Recognition of a mixed nonpolar and acidic surface on an SprT-like protein

A surface that mixes exposed hydrocarbon with charged groups poses a double problem. A partner must shield the nonpolar side chains from water while offering hydrogen bonds or opposite charges to any polar groups it covers. The site studied here, on the SprT-like protein of Bacillus cereus, was of this kind, and its partner was a 69-residue minibinder with three helices.

Target sequence: MDEQEIQRLVEEVSLQYFEMPFLHKAVFNNRLRTTGGRYLLKSHNIELNYRYYELYGEEELVGIIKHELCHYHLHIAGRGYKHGDRDFRELLKKVDAPRFCKRMINEEKEKKIYKYECMECSLQYVRRRQINIKRYVCGKCKGKLKPISKTS

Starting binder sequence: MPEEPIPPDPENLSPEEREVYEAYLEFVRRRGKKAESFAAFWRAVLALQESGRFARLLEQLRRALERAQ

Predicted starting complex, target first:
């Protein structure tokens, strides 16, 4: 999908779901890392994440386009356009746009679960943060803890 | 404070303004939808300060009408 195609898609979605034209620019922006798109208040332009399109496909991209068009149309109309505004939430529901986009999860920032096992009694501990096994011992038997790798 | 753009006079539309507005009303009518008010429609159109905006809008509307079958 090239720049001309994304412009046409945003224009089509705008007329199809909002019955109002999109008259500004829609472009891909490679600096979007964790979001699928954004609406720019000063230019009225919409920026979209090409990698989001690659990862999740056109159907998900259309959902982001609808979300950004809710900002666009409400902002131009002088109505409440922020996520917490009633008009925004109502328009999202009307056009069946997602309230939250699927995040572009950096795999390095994927939720980590750290597992530990007592070397004496085999009791397991699950934590979202690493524990200092040099300082902490098993709460049941005071045995040393070992980390266990995620193999199963 | 930025002012709202003044909408066209509904009693005295230019030929260009009339063509755009009639295409919009026909598009909405064919979809069975309620059109925005005259003032609300023109507020949206006039938010773009670029020459050629009417031609671009007409192209979008004509394409949408043709695709509707």

On the target, a helix bearing R8, E11, E12, L15 and Q16 led into a loop of E19, M20, P21, F22, L23 and H24, with Y72 and I76 on another helix nearby. All structures and binding effects described here came from computation, and none was measured by experiment. Every replacement was made in the binder, and each variant was built on and compared with the baseline, the best design up to that point.

1. The replacements V28->M, A35->P, L57->V and L61->Y were together predicted to be helpful. V28 had only grazed the target's E19, whereas the longer methionine rested against it. In the binder's third helix, V57 kept hold of target P21 but gave up L23, and Y61 covered target L15 as leucine had. P35, in a loop, made no lasting contact. Elsewhere, binder K33 formed a salt bridge with E19 and binder V45 reached P21, while some packing on target Q16, H24 and I76 was lost. Closer engagement of E19 may have contributed, but no single replacement could be credited. All four entered the baseline.

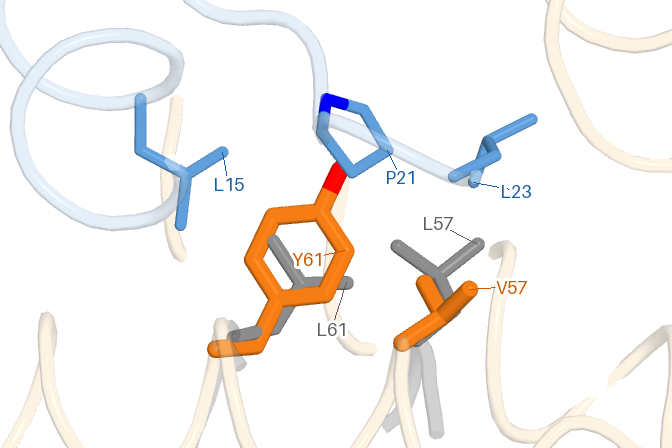
L57->V and L61->Y beside target L15, P21 and L23, with old side chains gray, new ones orange and target residues blue. Throughout, dashed lines are the polar contacts of just the one model drawn; the text follows the consensus of the predictions, so the two can differ.

2. With F27->Q, predicted affinity was much lower, and no reliable binding pose emerged. The phenylalanine, in the binder's first helix, had lain against target L15 and E19. An aromatic ring offers a broad nonpolar face to a leucine and to the methylene groups of a glutamate, and a flexible, polar amide was probably a poor substitute. F27 was retained.

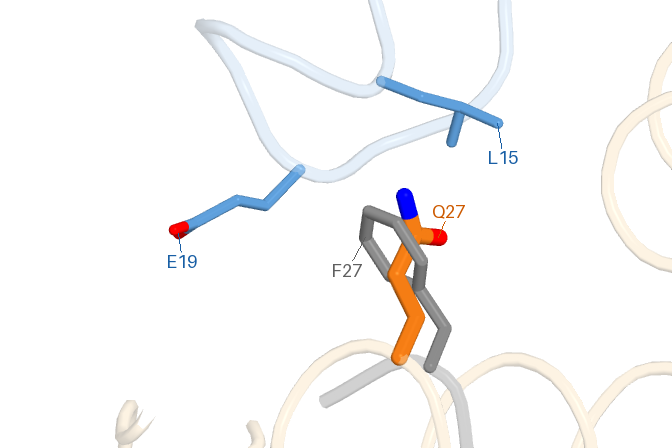
F27->Q near target L15 and E19, with the variant laid onto the earlier pose.

3. Combining R31->D with Y61->H was expected to reduce affinity sharply, and the complex could not be modelled with confidence. R31, in the first helix, had formed a salt bridge with target E19 and a hydrogen bond to the backbone of target Q16. Aspartate would bring a like charge toward E19, while histidine at 61 would offer target L15 a smaller, more polar ring. Either could have been responsible, and neither was kept.

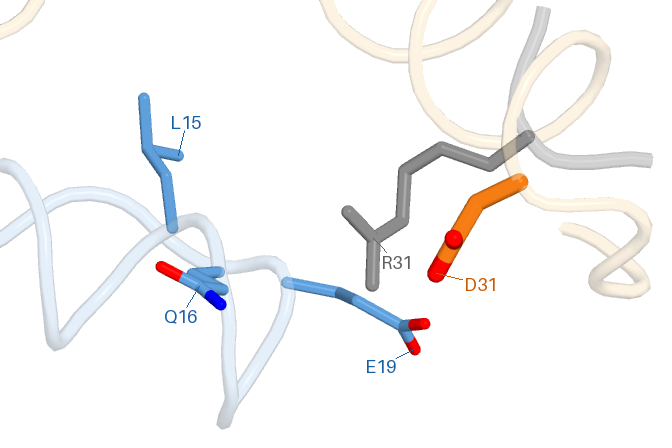
R31->D near target L15, Q16 and E19, with the variant superimposed on the earlier pose.

4. R67->N was predicted to be harmless, though it brought no gain. The arginine, near the end of the third helix, had packed against target E12 and paired with its charge, whereas asparagine made no steady contact. Salt bridges at the edge of an interface compete with water and often contribute little, which may have been the case here. The baseline kept R67.

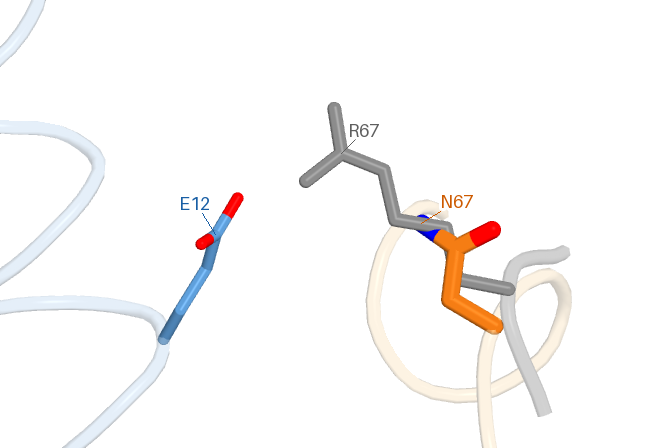
R67->N beside target E12.

5. The modelled interface deteriorated severely when M28->G, K33->Q, L48->M and Q60->M were combined, leaving no dependable pose. Binder M28 and K33 had both engaged target E19, one by packing and the other by charge. L48, in the second helix, had touched target L23 and I76. Q60, in the third, had lain against target E11 and P21 and hydrogen-bonded to the backbone of F22, a bond methionine could not be expected to reproduce. Glycine also tends to destabilize helices. The causes could not be separated, and the variant was discarded.

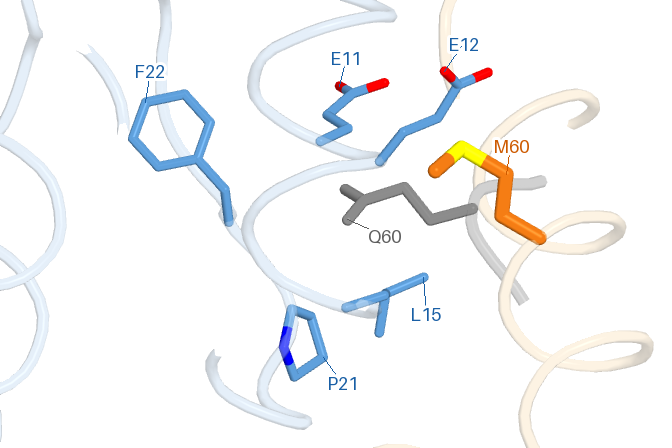
Q60->M among target E11, E12, L15, P21 and F22.

6. Q60->H alone was expected to enhance affinity. Histidine gave up the hydrogen bond to the backbone of target F22, but it preserved the packing on E11 and P21 and extended it to L23. Nearby, binder Y61 gained a hydrogen bond to the backbone of target E19, and binder A44 and R56 settled against target M20 and L23, respectively, although R31 and V45 lost some packing. The flat ring and these adjustments apparently outweighed the lost bond. H60 joined the baseline.

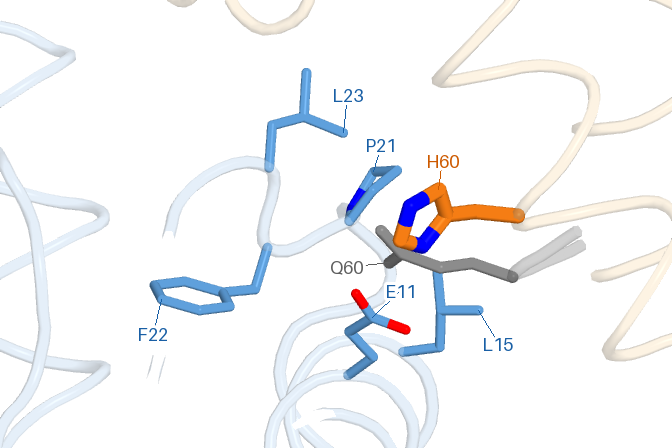
Q60->H with target E11, L15, P21, F22 and L23.

7. A variant carrying A47->K, L48->A, R53->F and Y61->A had far lower predicted affinity and no credible pose. Binder A47 had sat against target I76, and L48 against both I76 and L23. Y61 had covered target L15 and bonded to the E19 backbone, while loop residue R53 had only brushed target L23. Cutting two large side chains back to alanine while placing a charge beside I76 plausibly undermined the nonpolar contact, though the share of each replacement was unknown. The baseline stood.

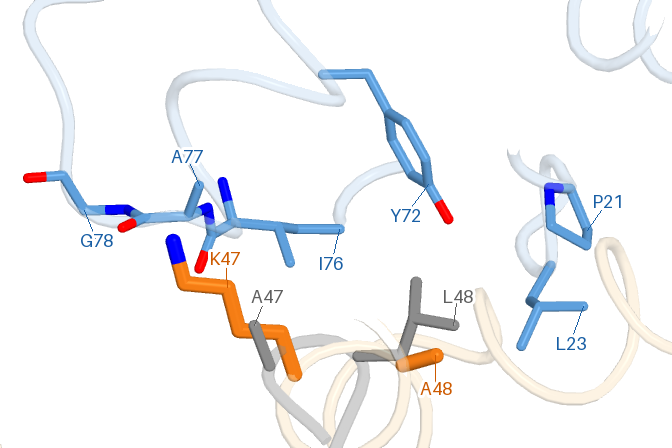
L48->A and A47->K near target P21, L23, Y72 and I76, with the variant laid onto the earlier pose.

8. A44->I was predicted to be very harmful. Both alanine and isoleucine at this second-helix position packed against target M20, so the contacts alone did not explain the result. One possibility was that a methyl group already filled the available space, and that a bulkier side chain, branched close to the backbone, disturbed the fit. A44 stayed.

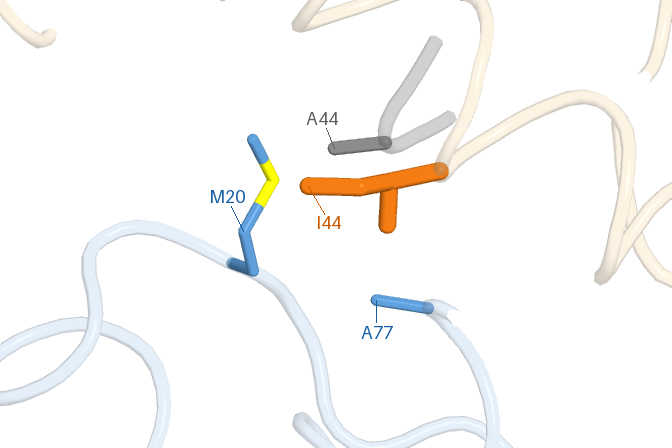
A44->I near target M20 and A77.

9. Predicted affinity was lower after R63->L. In this baseline the arginine reached from the third helix to form a salt bridge with target E11. Leucine, shorter and uncharged, found no lasting partner. This ion pair therefore seemed to matter more than the one between binder R67 and target E12, a turn farther along the helix. R63 was kept.

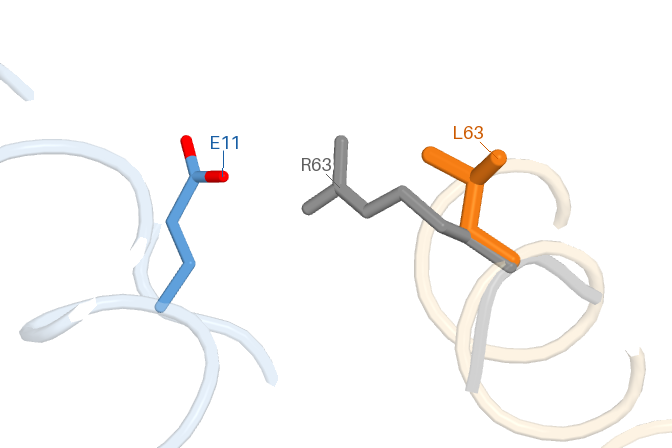
R63->L beside target E11.

10. With E50->F, the modelled interface deteriorated markedly. The glutamate, in the loop following the second helix, had both packed against target H24 and hydrogen-bonded to it. Phenylalanine kept only the packing. The missing bond may have mattered, but so may the burden of fitting a large nonpolar ring into this loop. The replacement was not adopted.

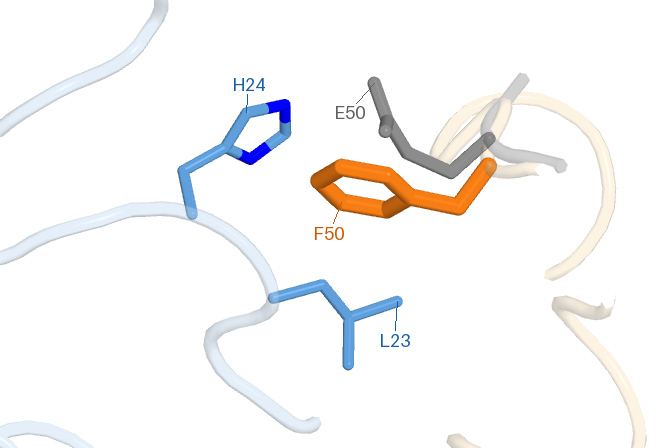
E50->F beside target L23 and H24.

11. The pair Y24->A and E50->L was expected to reduce affinity greatly, and no trustworthy pose was obtained. Leucine could not reproduce the hydrogen bond from binder E50 to target H24. Binder Y24, in the first helix, had made only marginal contact with target E19, but its ring might have supported the binder's own fold. The two effects could not be distinguished, and both original residues remained.

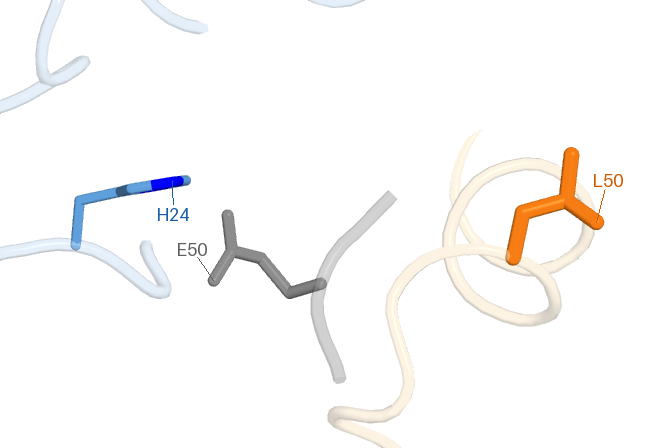
E50->L near target H24, with the variant overlaid on the earlier pose.

12. Taken together, R31->N, V45->Y, V57->Y and R63->K were predicted to be highly harmful, leaving the binder without a convincing placement. Asparagine lacked the charge and reach with which R31 had engaged target E19 and Q16. The tyrosines replaced compact valines, one barely reaching target M20 and the other resting on target P21, and may have crowded that loop. Lysine at 63 at least preserved the charge facing target E11. No one cause was isolated, and the set was dropped.

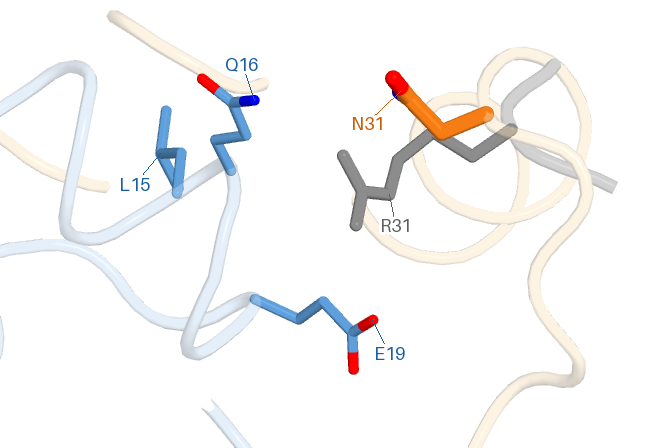
R31->N near target L15, Q16 and E19, with the variant placed on the earlier pose.

13. R63->N with R67->E gave lower predicted affinity. Asparagine at 63 lost the salt bridge to target E11. Glutamate at 67 found a new partner in target R8, but it also lay close to the like charge of target E12. The result agreed with the cost of losing R63 in variant 9, although the charge reversal could have contributed. Both arginines were retained.

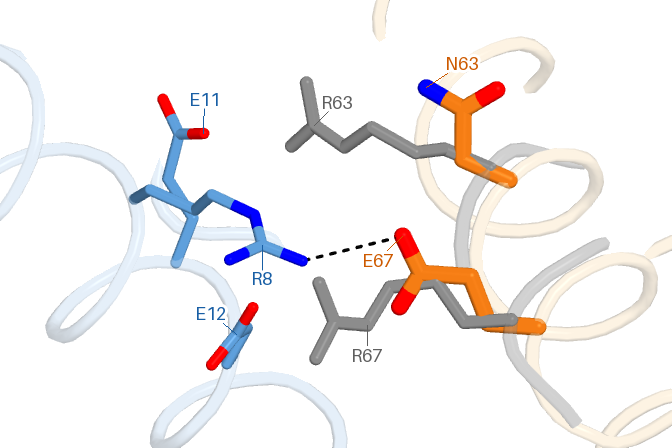
R67->E and R63->N facing target R8, E11 and E12.

14. E50->K was expected to reduce affinity, though less drastically than phenylalanine had at this position. Lysine made no steady contact with target H24. Binder S51 formed a hydrogen bond to that histidine instead, and binder L48 gained contact with target P21, which perhaps compensated in part. The baseline kept E50.

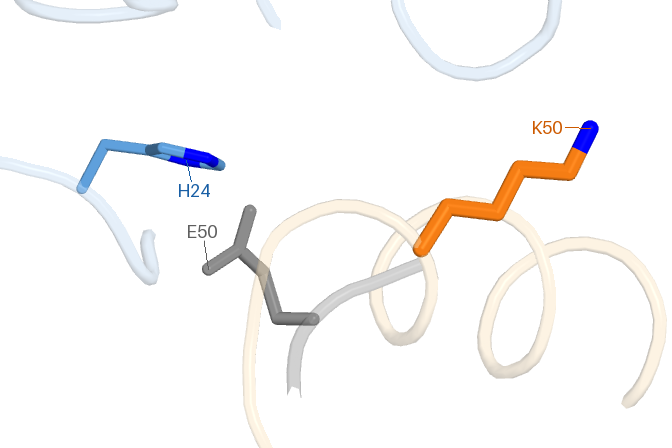
E50->K near target H24.

15. Predicted affinity was essentially unchanged by R67->K. Lysine maintained the salt bridge to target E12, as might be expected of another long, positively charged side chain. Together with variant 4, this suggested a tolerant position, where keeping or losing the ion pair made little difference. R67 remained.

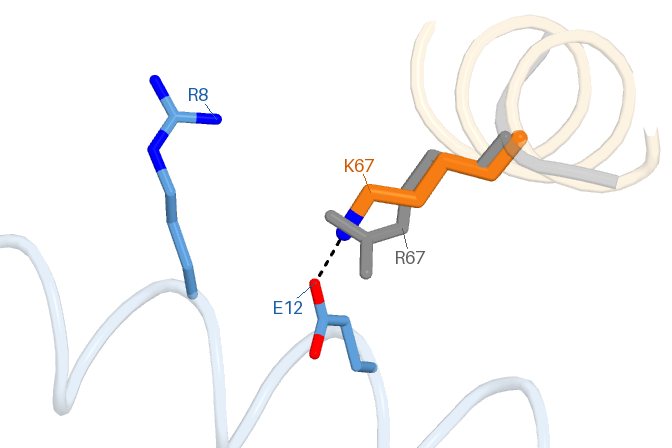
R67->K with target R8 and E12.

16. When R31->Q, V45->I, R56->M and R67->Q were made together, the modelled interface deteriorated so far that no pose could be trusted. Binder R31 had bridged to target E19 and R67 to target E12, while R56, in the third helix, had packed on target L23 and hydrogen-bonded to its backbone. V45 had scarcely met target M20. Given the tolerance seen at 67, the loss of R31 or R56 was a likelier cause, although neither was tested alone and the larger residue at 45 could not be excluded. None was carried forward.

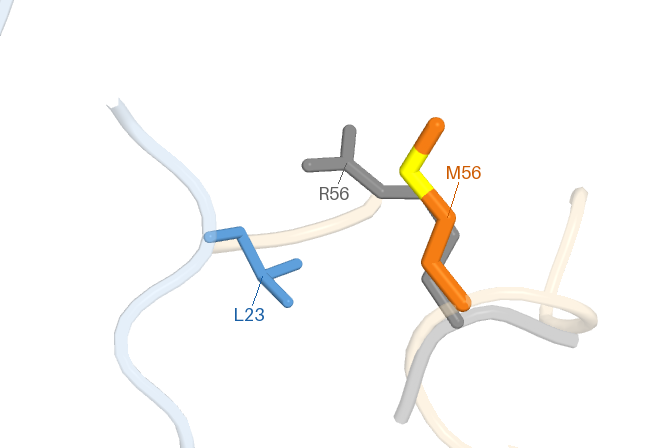
R56->M near target L23, with the variant laid onto the earlier pose.

17. The combination of E4->R, M28->K, L48->R and V57->A was expected to reduce affinity substantially. The binder shifted on the target. K28 formed a salt bridge with target E19, R48 hydrogen-bonded to the backbone of target I76, and R4 just reached target A77. However, position 48 no longer packed on target L23 and I76, A57 moved from target P21 to L23, and binder H60 lost L23. The new polar bonds, along with some added packing elsewhere, apparently did not repay the disruption of the original nonpolar fit. The baseline was left as it was.

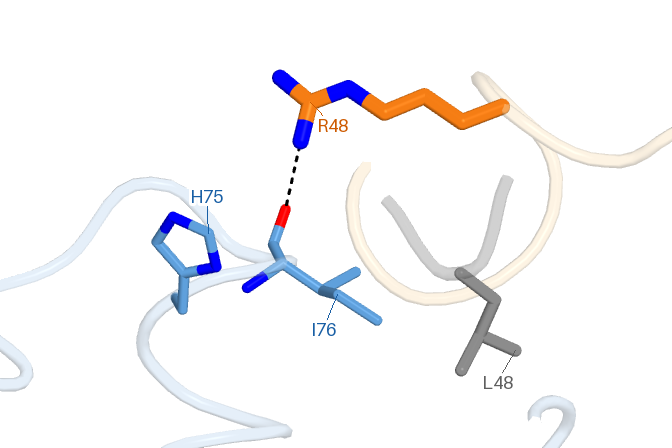
L48->R near target H75 and I76, with the old binder laid onto the new pose.

18. With E50->P and H60->Q, the modelled interface improved. Proline gave up the contacts with target H24, while the restored glutamine let go of target L23 and regained its hydrogen bond to the F22 backbone. Binder L48 moved from L23 onto target M20 and P21, and binder V57 took up L23. The bond to H24 was thus dispensable in this setting, so its loss was unlikely to be the whole explanation for the earlier results at position 50. Proline may have stiffened the loop in a useful shape, but it was not tested alone, and histidine had been preferred at 60 while E50 was present. Both replacements entered the baseline.

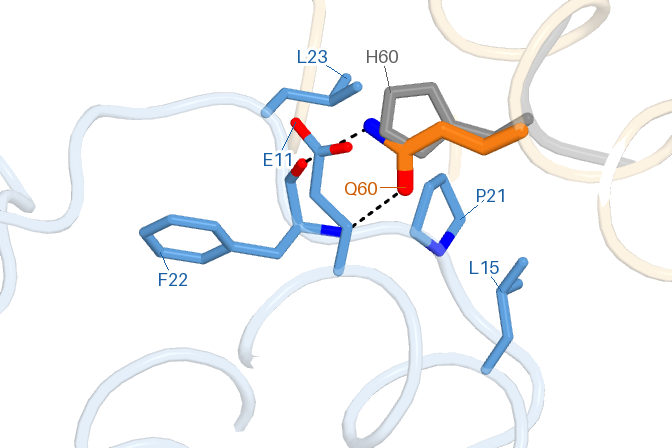
H60->Q with target E11, L15, P21, F22 and L23.

19. E36->L was predicted to be harmless, leaving affinity about level. Neither side chain at this position, in the loop between the first two helices, made a steady contact with the target, which probably explained why so large a chemical change mattered so little. E36 was kept.

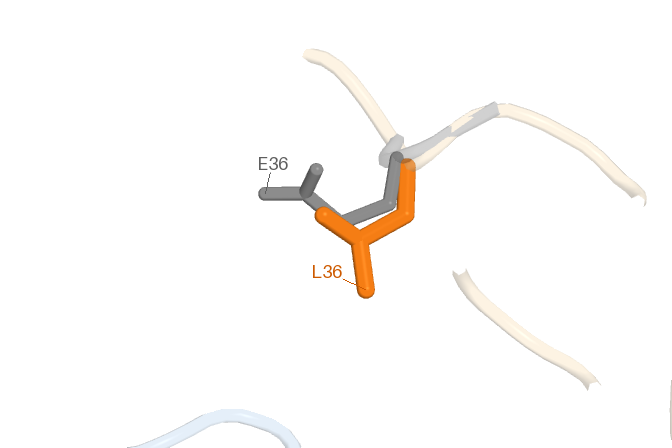
E36->L, with no target residue close enough to be drawn.

The best design overall was variant 18, which differed from the start by V28->M, A35->P, E50->P, L57->V and L61->Y. Its interface was modelled with confidence, and its predicted affinity was far higher than that of the starting binder.

Final binder sequence: MPEEPIPPDPENLSPEEREVYEAYLEFMRRRGKKPESFAAFWRAVLALQPSGRFARVLEQYRRALERAQ

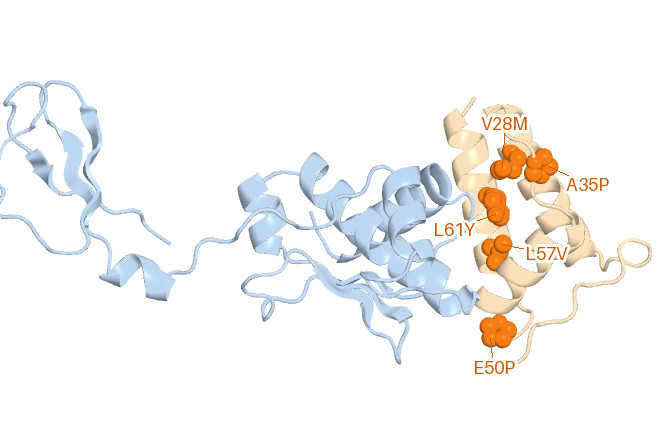
The final complex, with the target pale blue, the binder pale orange and side chains that differ from the start shown as orange spheres.

The predictions favored a closely fitted nonpolar cover for the target's L15, M20, P21, L23 and I76. In the binder, this came from aromatic rings at 27 and 61 over L15, F41 and a small A44 against M20, A47 against I76, a leucine at 48 spanning M20, P21, Y72 and I76, and a compact valine at 57 on P21 and L23. Single replacements supported F27 and A44 directly, whereas evidence for the others came from combined replacements or from the modelled structure.

Around this center, the predictions favored long, positively charged side chains facing the target's acids: R31 and K33 at E19, beside the packing of M28, and R63 at E11. Binder R31, R56, Q60 and Y61 also hydrogen-bonded to the target backbone at Q16, L23, F22 and E19, respectively. Position 60 accepted glutamine or histidine depending on its surroundings, with glutamine accompanying P50 in the best design, while positions 36 and 67 were comparatively permissive. The changes to avoid, on these predictions, were a polar amide at 27, branched bulk at 44, loss of the positive charge at 63, and phenylalanine or lysine at 50. Every variant that replaced R31 or L48 also fared much worse, though always in company with other replacements.